# A minibinder interface with a Xenorhabdus DUF4123 protein

The target was a DUF4123 domain-containing protein from Xenorhabdus.

Target sequence: MYATYLPESLPLENHRYALIDRALFPELDDELPVIEVVSPLLAPQAELYPWLISMHELSSTQWVNLFSAINKSIEEQRQPMVSLFFDSELPPEEMKKRLVHGLYIQDKSRKGFILRYYDPRVLFNLSWIWDINTFRQQLSVDAIKHWTFYLAGKWHTLSFSQEEPYQILPAHIQISRIHRIGMINQVLAKMPPISDVKERKKISVEIEELFQVANERFKLTHRNDLVAFAFYGVTVSLSFYEHKYFKALLIDSAEYEEYFSRVMLNVNDPKLKEVKENLLK

Starting binder: GISFKEIAEEAKKLKEEKADLEVARELLIKLIKKLREEGLYDKIYDLLDLVWSIGDPEEIYDEIEEIANSV

Backbone model:
């Protein structure tokens, strides 16, 4: 099993299934035949979970209205109501079962979490964090081979194909890395949109590495400090923290939560401006 | 309707009272609904990006308070 981004996304009309992010789009046109995708192992509040649509069950009018709504959201530079399209031969009952299974992850202390794999920003980061065996076991990619989503102004299709002999290997969820996805996305949100998957992966990996440096070398723990540290790393210099000016700030930051982030956001500090300009050379 | 300030104050109160997970999730849904009504979709994304221990009410209350105060 091998995961790749297709050179061109699959046409949206070729997908048999769609997931709607109910938290963002709780009000649908009347009579859309939605299937609730709710984990029995997690919260009973269905509003926190996606809706599944079997595209074959839509009337022609419902079909046109759905794509019109998607296009309108894109024109307004917002996330479309359908967060994820699938090309799968599974019947609806089996599709639901596999999608429900994918929602639940657990840490070593047995604390349960909703994995929002249907959020394009989460799925993208999973695509470079997880190996193929983890995808196979968590998201049933043997049976659900094409995952199409809209990210940073472009449609992408993540394709899972089988090129090697089957081997049974244990899943490796890497939950500590999953917990950092939100902060990675906060850093990316401060940057111009990155639609190229290779560039976005490169920068996302660098952001994660910068979080580790910030925490391990400089004892930064607050989310805002970590995000500011990584943002400067990827926009100014990956080694900005070696400059004496920043080392002095980072020593103080270890004692005071949010101190580093507050200083680094002061665009009127003439010394900070000078150091940034020198590093950008 | 309920204001963002009232939601943030309720999250702080319920956290101090150690209200259970169901109460925390109900308040989270209320915040999401208020953000949608105000057209603040970027804040919904921020909230959903930063969450998820769906099993820890204190983390949920902390996120609610932070987002509601940022509006």
């Amino acid at each position: 099993m091998y995961a790749t981004y297709l050179p061109e996304s699959l046409p949206l009309e070729n997908h048999r299934y769609a997931l709607i992010d109910r938290a963002l789009f709780p009000e649908l046109d009347d009579e859309l035949p939605v299937i609730e995708v709710v984990s029995p192992l997690l919260a009973p509040q269905a509003e926190l979970y996606p809706w599944l649509i079997s595209m074959h069950e839509l009337s022609s009018t419902q079909w046109v209205n759905l794509f019109s709504a998607i296009n309108k959201s894109i024109e307004e530079q917002r996330q479309p109501m359908v967060s994820l399209f699938f090309d799968s031969e599974l019947p609806p009952e089996e599709m639901k079962k596999r999608l429900v299974h994918g929602l639940y992850i657990q840490d070593k202390s047995r604390k349960g979490f909703i994995l929002r794999y249907y959020d394009p920003r989460v799925l993208f980061n999973l695509s470079w964090i997880w190996d193929i065996n983890t995808f196979r076991q968590q998201l049933s990619v043997d049976a659900i081979k094409h995952w199409t989503f809209y990210l940073a102004g472009k449609w992408h299709t993540l394709s899972f194909s089988q090129e090697e002999p089957y081997q049974i290997l244990p899943a490796h969820i890497q939950i500590s890395r999953i917990h950092r996805i939100g902060m990675i996305n906060q850093v990316l949100a401060k940057m111009p949109p990155i639609s190229d998957v290779k560039e976005r992966k490169k920068i996302s990996v660098e952001i994660e590495e910068l979080f580790q440096v910030a925490n391990e070398r400089f004892k930064l723990t607050h989310r805002n400090d970590l995000v500011a540290f990584a943002f400067y790393g990827v926009t100014v210099s990956l080694s900005f923290y070696e400059h004496k000016y920043f080392k002095a700030l980072l020593i103080d930051s270890a004692e005071y939560e949010e101190y580093f982030s507050r200083v680094m956001l002061n665009v009127n500090d003439p010394k900070l401006k000078e150091v940034k300009e020198n590093l950008l050379k | 309707g309920i204001s963002f300030k009232e939601i943030a104050e309720e999250a702080k109160k319920l956290k101090e009272e150690k209200a259970d997970l169901e109460v925390a999730r109900e308040l989270l849904i209320k915040l999401i609904k208020k953000l949608r009504e105000e057209g603040l979709y970027d804040k919904i994304y921020d909230l959903l990006d930063l969450v998820w221990s769906i099993g820890d009410p204190e983390e949920i209350y902390d996120e609610i308070e932070e987002i509601a105060n940022s509006v």

All structures and changes in binding described here were predicted by computation, not measured.

## Helix 3 and the adjoining loop

Judged against the starting binder, the I44L, W52V, I54Q variant had a far firmer predicted hold. Binder Leu44 lay against target Leu24, as isoleucine had. The smaller Val52 kept the contact with target Arg116 and added target Leu48, while Gln54 gave up packing against target Ile114. Removing the bulky indole may have let the backbone of binder Leu48 form its new hydrogen bond to Arg116, although no mutation was tested alone. This became the working design.

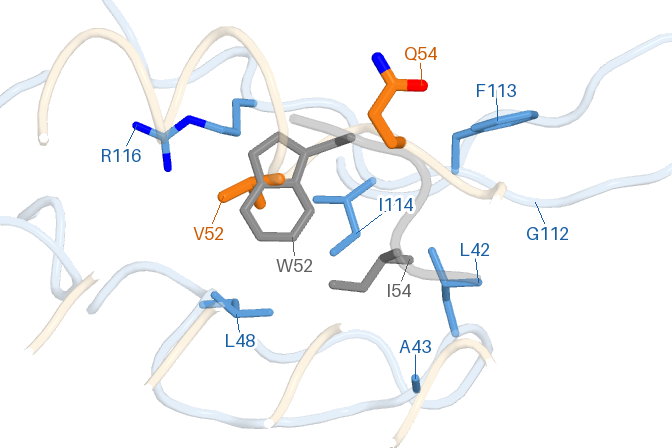
W52V and I54Q near target Leu48, Phe113, Ile114 and Arg116, with old side chains gray, new ones orange and target residues blue. The close-ups each come from a single predicted structure, whose polar contacts are dashed; some don't hold up in repeat predictions, and the text doesn't count them.

## Helices 2 and 4

R25Y, D56E and E63Q weakened predicted binding and were dropped. Binder Arg25 had rested on target Ala43, Leu48 and Ile114; tyrosine exchanged Ile114 for Gln45. Neutral Gln63 lost the salt bridge to target Arg223, and Glu56, like aspartate, only grazed target Lys111.

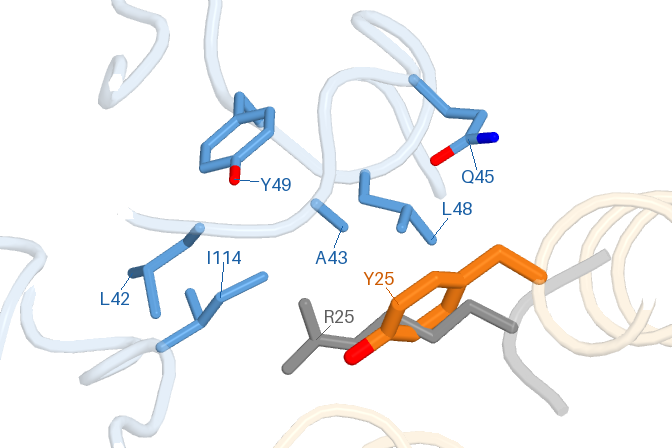
R25Y beside target Ala43, Gln45, Leu48 and Ile114.

On balance, I32F, R36L and E63Y were a non-event for predicted binding, and were not kept. The binder lost Arg36's hydrogen bond to the target Ala23 backbone and Glu63's salt bridge. New nonpolar packing, of Phe32 on target Ala23 and Leu36 on target Leu24, may have compensated.

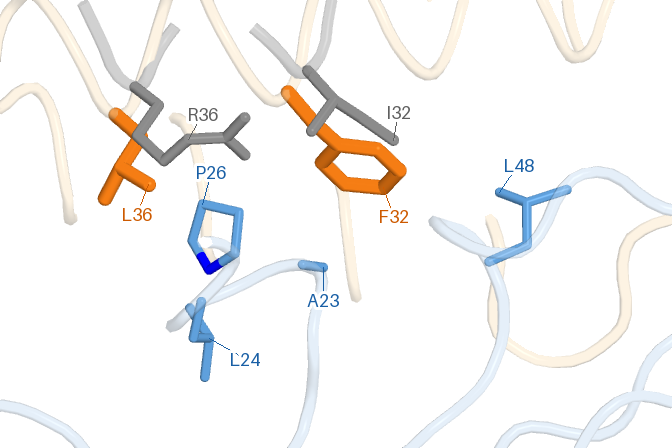
R36L and I32F beside target Ala23, Leu24 and Pro26.

Compared with the working design, the R25G, D46F, E66D variant had a far looser modelled hold. Glycine removed the packing of binder Arg25. Phe46 traded a salt bridge with target Arg121 for contact with target Gln186 and Arg223, and the shorter Asp66 lost a hydrogen bond to target Asn224. Glycine may also have destabilized helix 2.

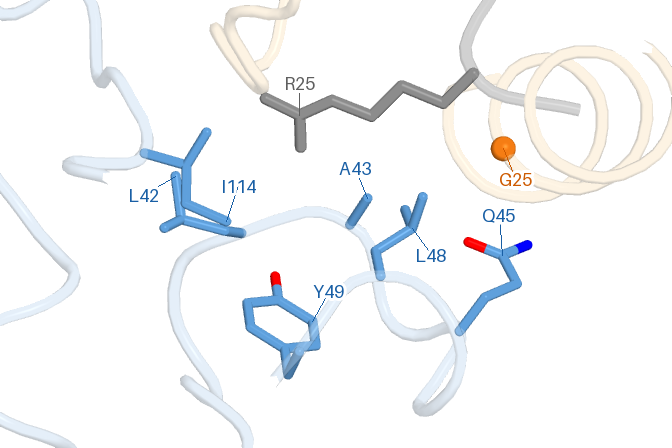
R25G near target Ala43, Gln45, Leu48 and Ile114.

R25L, S53I and E66Y greatly weakened computed binding. Binder Leu25, like tyrosine, missed target Ile114. Ile53, having no hydroxyl, lost serine's hydrogen bond to that residue's backbone, whereas Tyr66 preserved the bond to target Asn224. The two losses at Ile114 offered a plausible explanation.

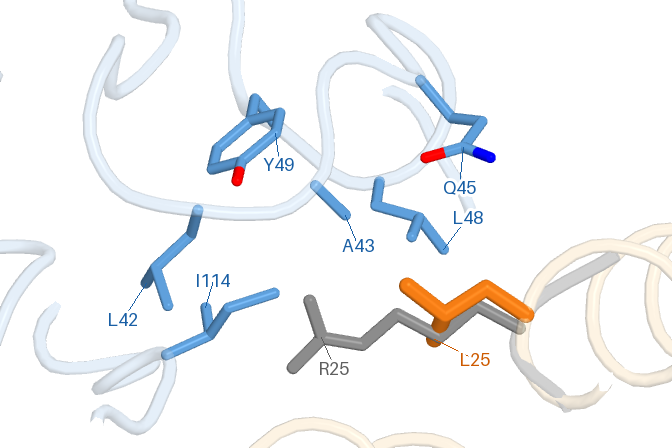
R25L with target Ala43, Gln45, Leu48 and Ile114.

## Helix 3 and its flanks

Taken together, E26Y, R36V and Y45V were a large loss for predicted binding. Binder Tyr45 had packed against target Leu24, Gln79 and Arg121 and hydrogen-bonded to the latter two; valine merely brushed Leu24 and Arg121. Val36 lost the bond to target Ala23, and position 26 remained peripheral. Since replacing Arg36 had been tolerated once, the missing aromatic ring seemed the likelier cause.

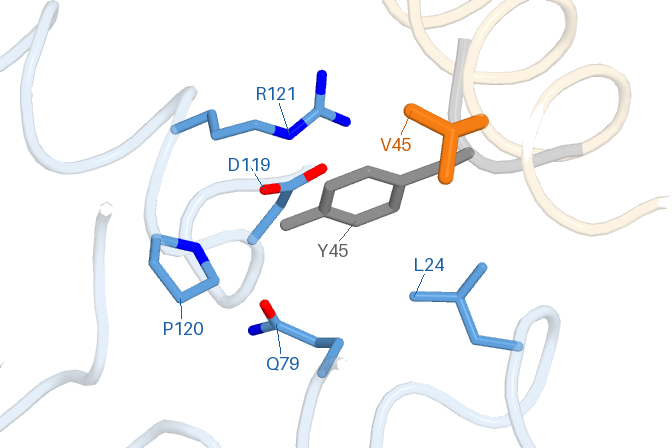
Y45V beside target Leu24, Gln79 and Arg121.

Set against the working design, the L44W, Y45E, L48D variant was predicted to hold far more loosely. All three original binder residues had packed against target Leu24. The variant could not be placed reliably, so its contacts were unknown, but two carboxylates would probably be costly to bury beside a leucine.

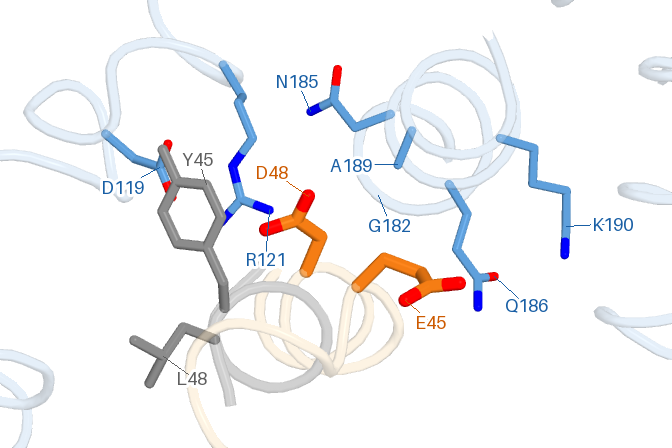
L48D and Y45E laid onto the working design's pose, with target Asp119, Arg121 and Asn185.

I29K, L48Y and E63Y sharply weakened predicted binding, again leaving no trustworthy arrangement of the complex. Binder Ile29 had lain against target Gln45, Glu47 and Leu48, and binder Leu48 against target Ala23 and Leu24. E63Y had already appeared in a neutral variant, so suspicion fell on charge at position 29 or bulk at 48.

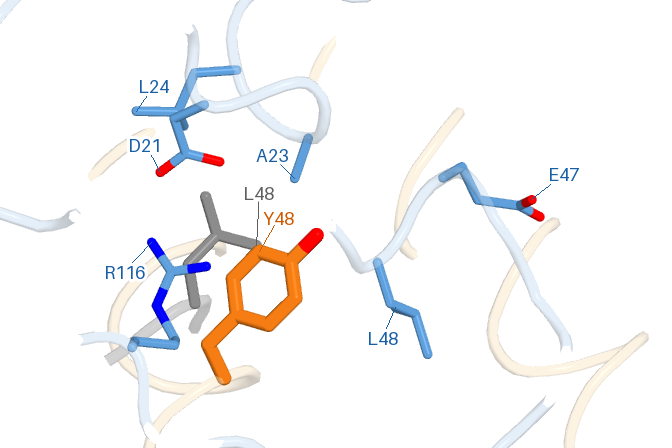
L48Y with target Ala23, Leu24 and Arg116.

As modelled, I32T, D56G and E63K amounted to a heavy loss for binding. Binder Lys63 put a positive charge beside target Arg223, probably turning attraction into repulsion. Thr32 and Gly56 lost contacts that had been faint already, and binder Tyr45 parted from target Gln79.

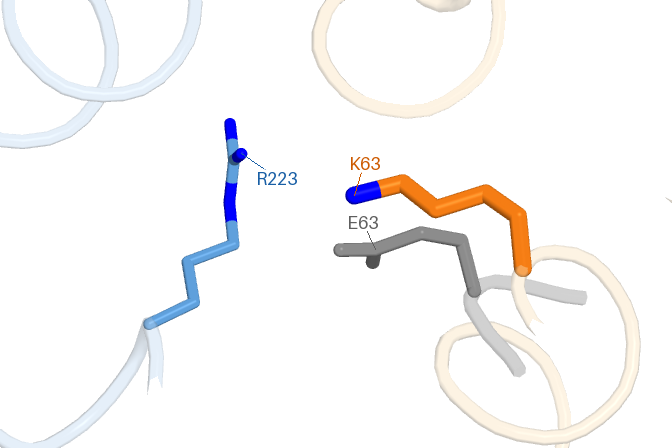
E63K beside target Arg223.

Relative to the working design, the I29Y, V52I, G55Y variant had a much looser computed hold. Binder Tyr29 retained only target Glu47 among isoleucine's partners, Ile52 kept valine's contacts, and Tyr55 gained packing along target Lys111 to Phe113. The added bulk may have disturbed the fit, since backbone hydrogen bonds from the binder to target Gln45 and Arg116 disappeared.

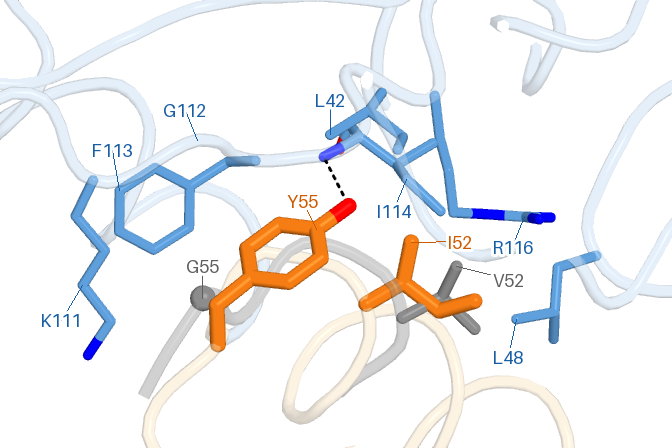
G55Y and V52I near target Leu48, Lys111, Gly112, Phe113 and Arg116.

L44Y, L48V and E63V severely weakened modelled binding. Neither Tyr44 nor Val48 of the binder kept a stable contact, Val63 could not pair with target Arg223, and the binder shifted. Target Leu24 apparently needed partners of suitable shape as well as nonpolar character.

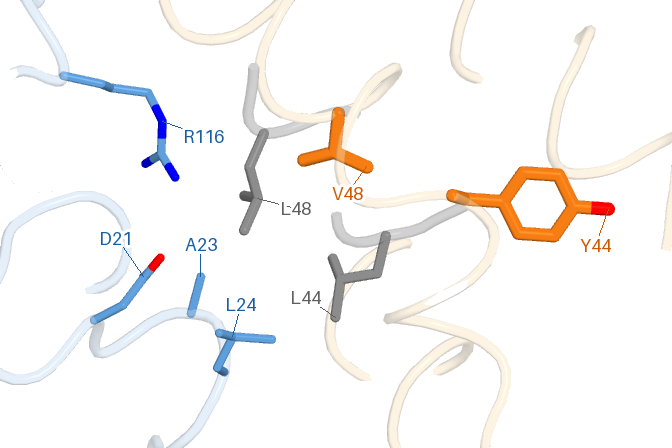
L48V and L44Y near target Ala23, Leu24 and Arg116.

Overall, R25L, Y45D and D49W were a major loss for predicted binding. Binder Asp45 gained a salt bridge to target Arg121 but abandoned Leu24 and Gln79. Trp49 lost aspartate's hydrogen bond to target Asn185, and Leu25 retained only target Leu48. The new charge pair seemingly could not repay these losses, and the working design stood.

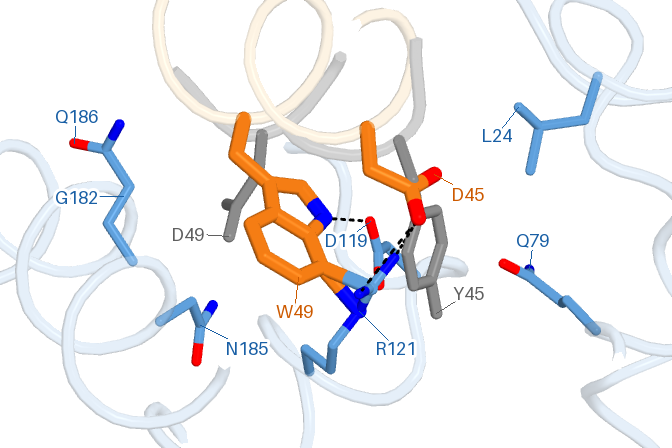
D49W and Y45D with target Leu24, Gln79, Arg121 and Asn185.

## Around target Gln45 and Arg116

Judged against the working design, the E22S, Y41W, V51I variant had a firmer predicted hold. Binder Ser22 kept its backbone hydrogen bond to target Gln45 and added one through its hydroxyl. Trp41 and Ile51, each larger than its predecessor, reached target Arg78 and Arg116 respectively from positions that had lacked stable contacts. Arginine offers a flat end and an aliphatic stem for such packing. Any of these gains may have helped, and all three mutations entered the working design.

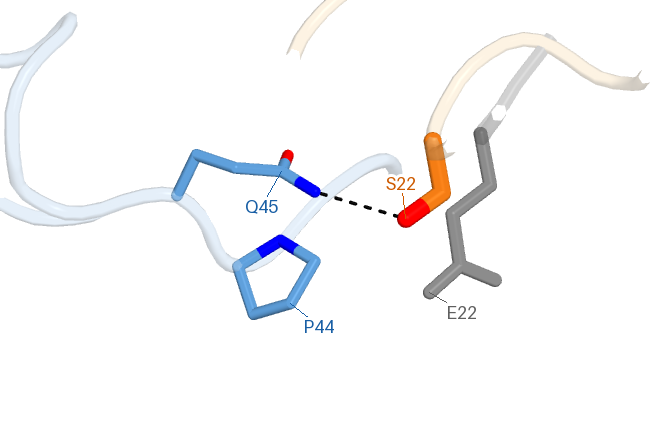
E22S beside target Pro44 and Gln45.

L21V, R25I and I32V greatly weakened predicted binding relative to this new working design. Binder Val21 lost target Leu42, Val32 scarcely reached target Ala23, and Ile25 lost both target Ile114 and arginine's hydrogen bond to target Gln45. The smaller side chains probably left helix 2 short of its partners.

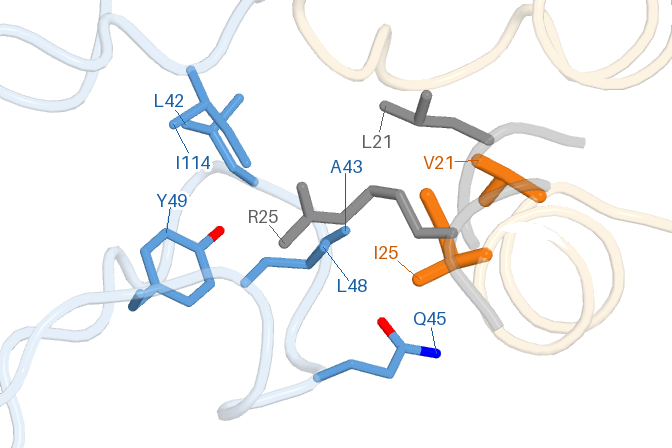
R25I and L21V near target Leu42, Ala43, Gln45 and Ile114.

In sum, R36K, L48A and D56P were a large loss for computed binding. Binder Ala48 still met target Leu24 but no longer Arg116. Lys36 bonded to the target backbone at Arg22 instead of Ala23, and Pro56 lost aspartate's light contacts. The binder shifted, perhaps because alanine left space unfilled.

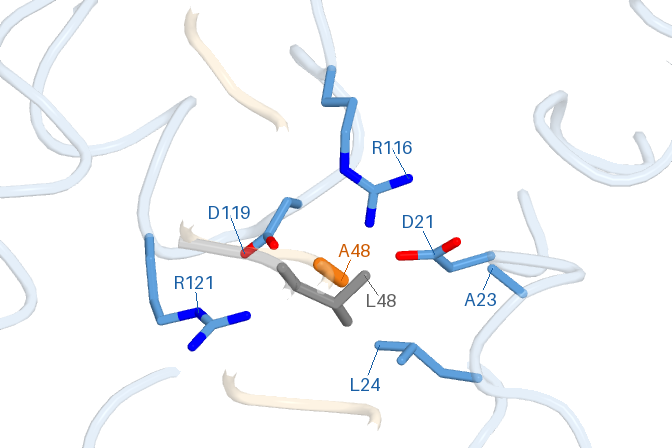
L48A with target Ala23, Leu24 and Arg116.

## The whole interface

The best design carried E22S, Y41W, I44L, V51I, W52V and I54Q, and was predicted to bind far better than the starting binder.

Final sequence: GISFKEIAEEAKKLKEEKADLSVARELLIKLIKKLREEGLWDKLYDLLDLIVSQGDPEEIYDEIEEIANSV

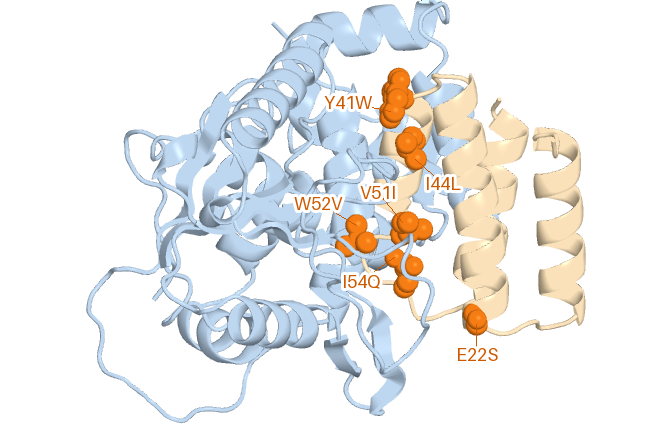
The final complex, with the target pale blue, the binder pale orange and side chains that differ from the start as orange spheres.

Because mutations always came in groups, preferences at single positions remained inferences. The predictions favored binder leucines at 44 and 48 and tyrosine at 45, gathered around target Leu24. On binder helix 2 they favored a long Arg25 reaching target Ile114, an aliphatic Ile29, and a small polar Ser22 bonded to target Gln45.

In the binder loop, the favored combination was aliphatic Ile51 and Val52 followed by polar Ser53 and Gln54, with the backbones of 52 and 54 bonded to those of target Arg116 and Ile114. Farther out, aromatic Trp41 covered target Arg78, while acidic Asp49 and Glu66 paired with target Arg121 and Arg223.

The predictions argued against replacing binder Arg25, Ile29, Tyr45 or Leu48, placing an aromatic ring at 44, or setting a positive charge beside target Arg223. They favored adding contacts at unused positions while preserving the nonpolar fit around target Leu24.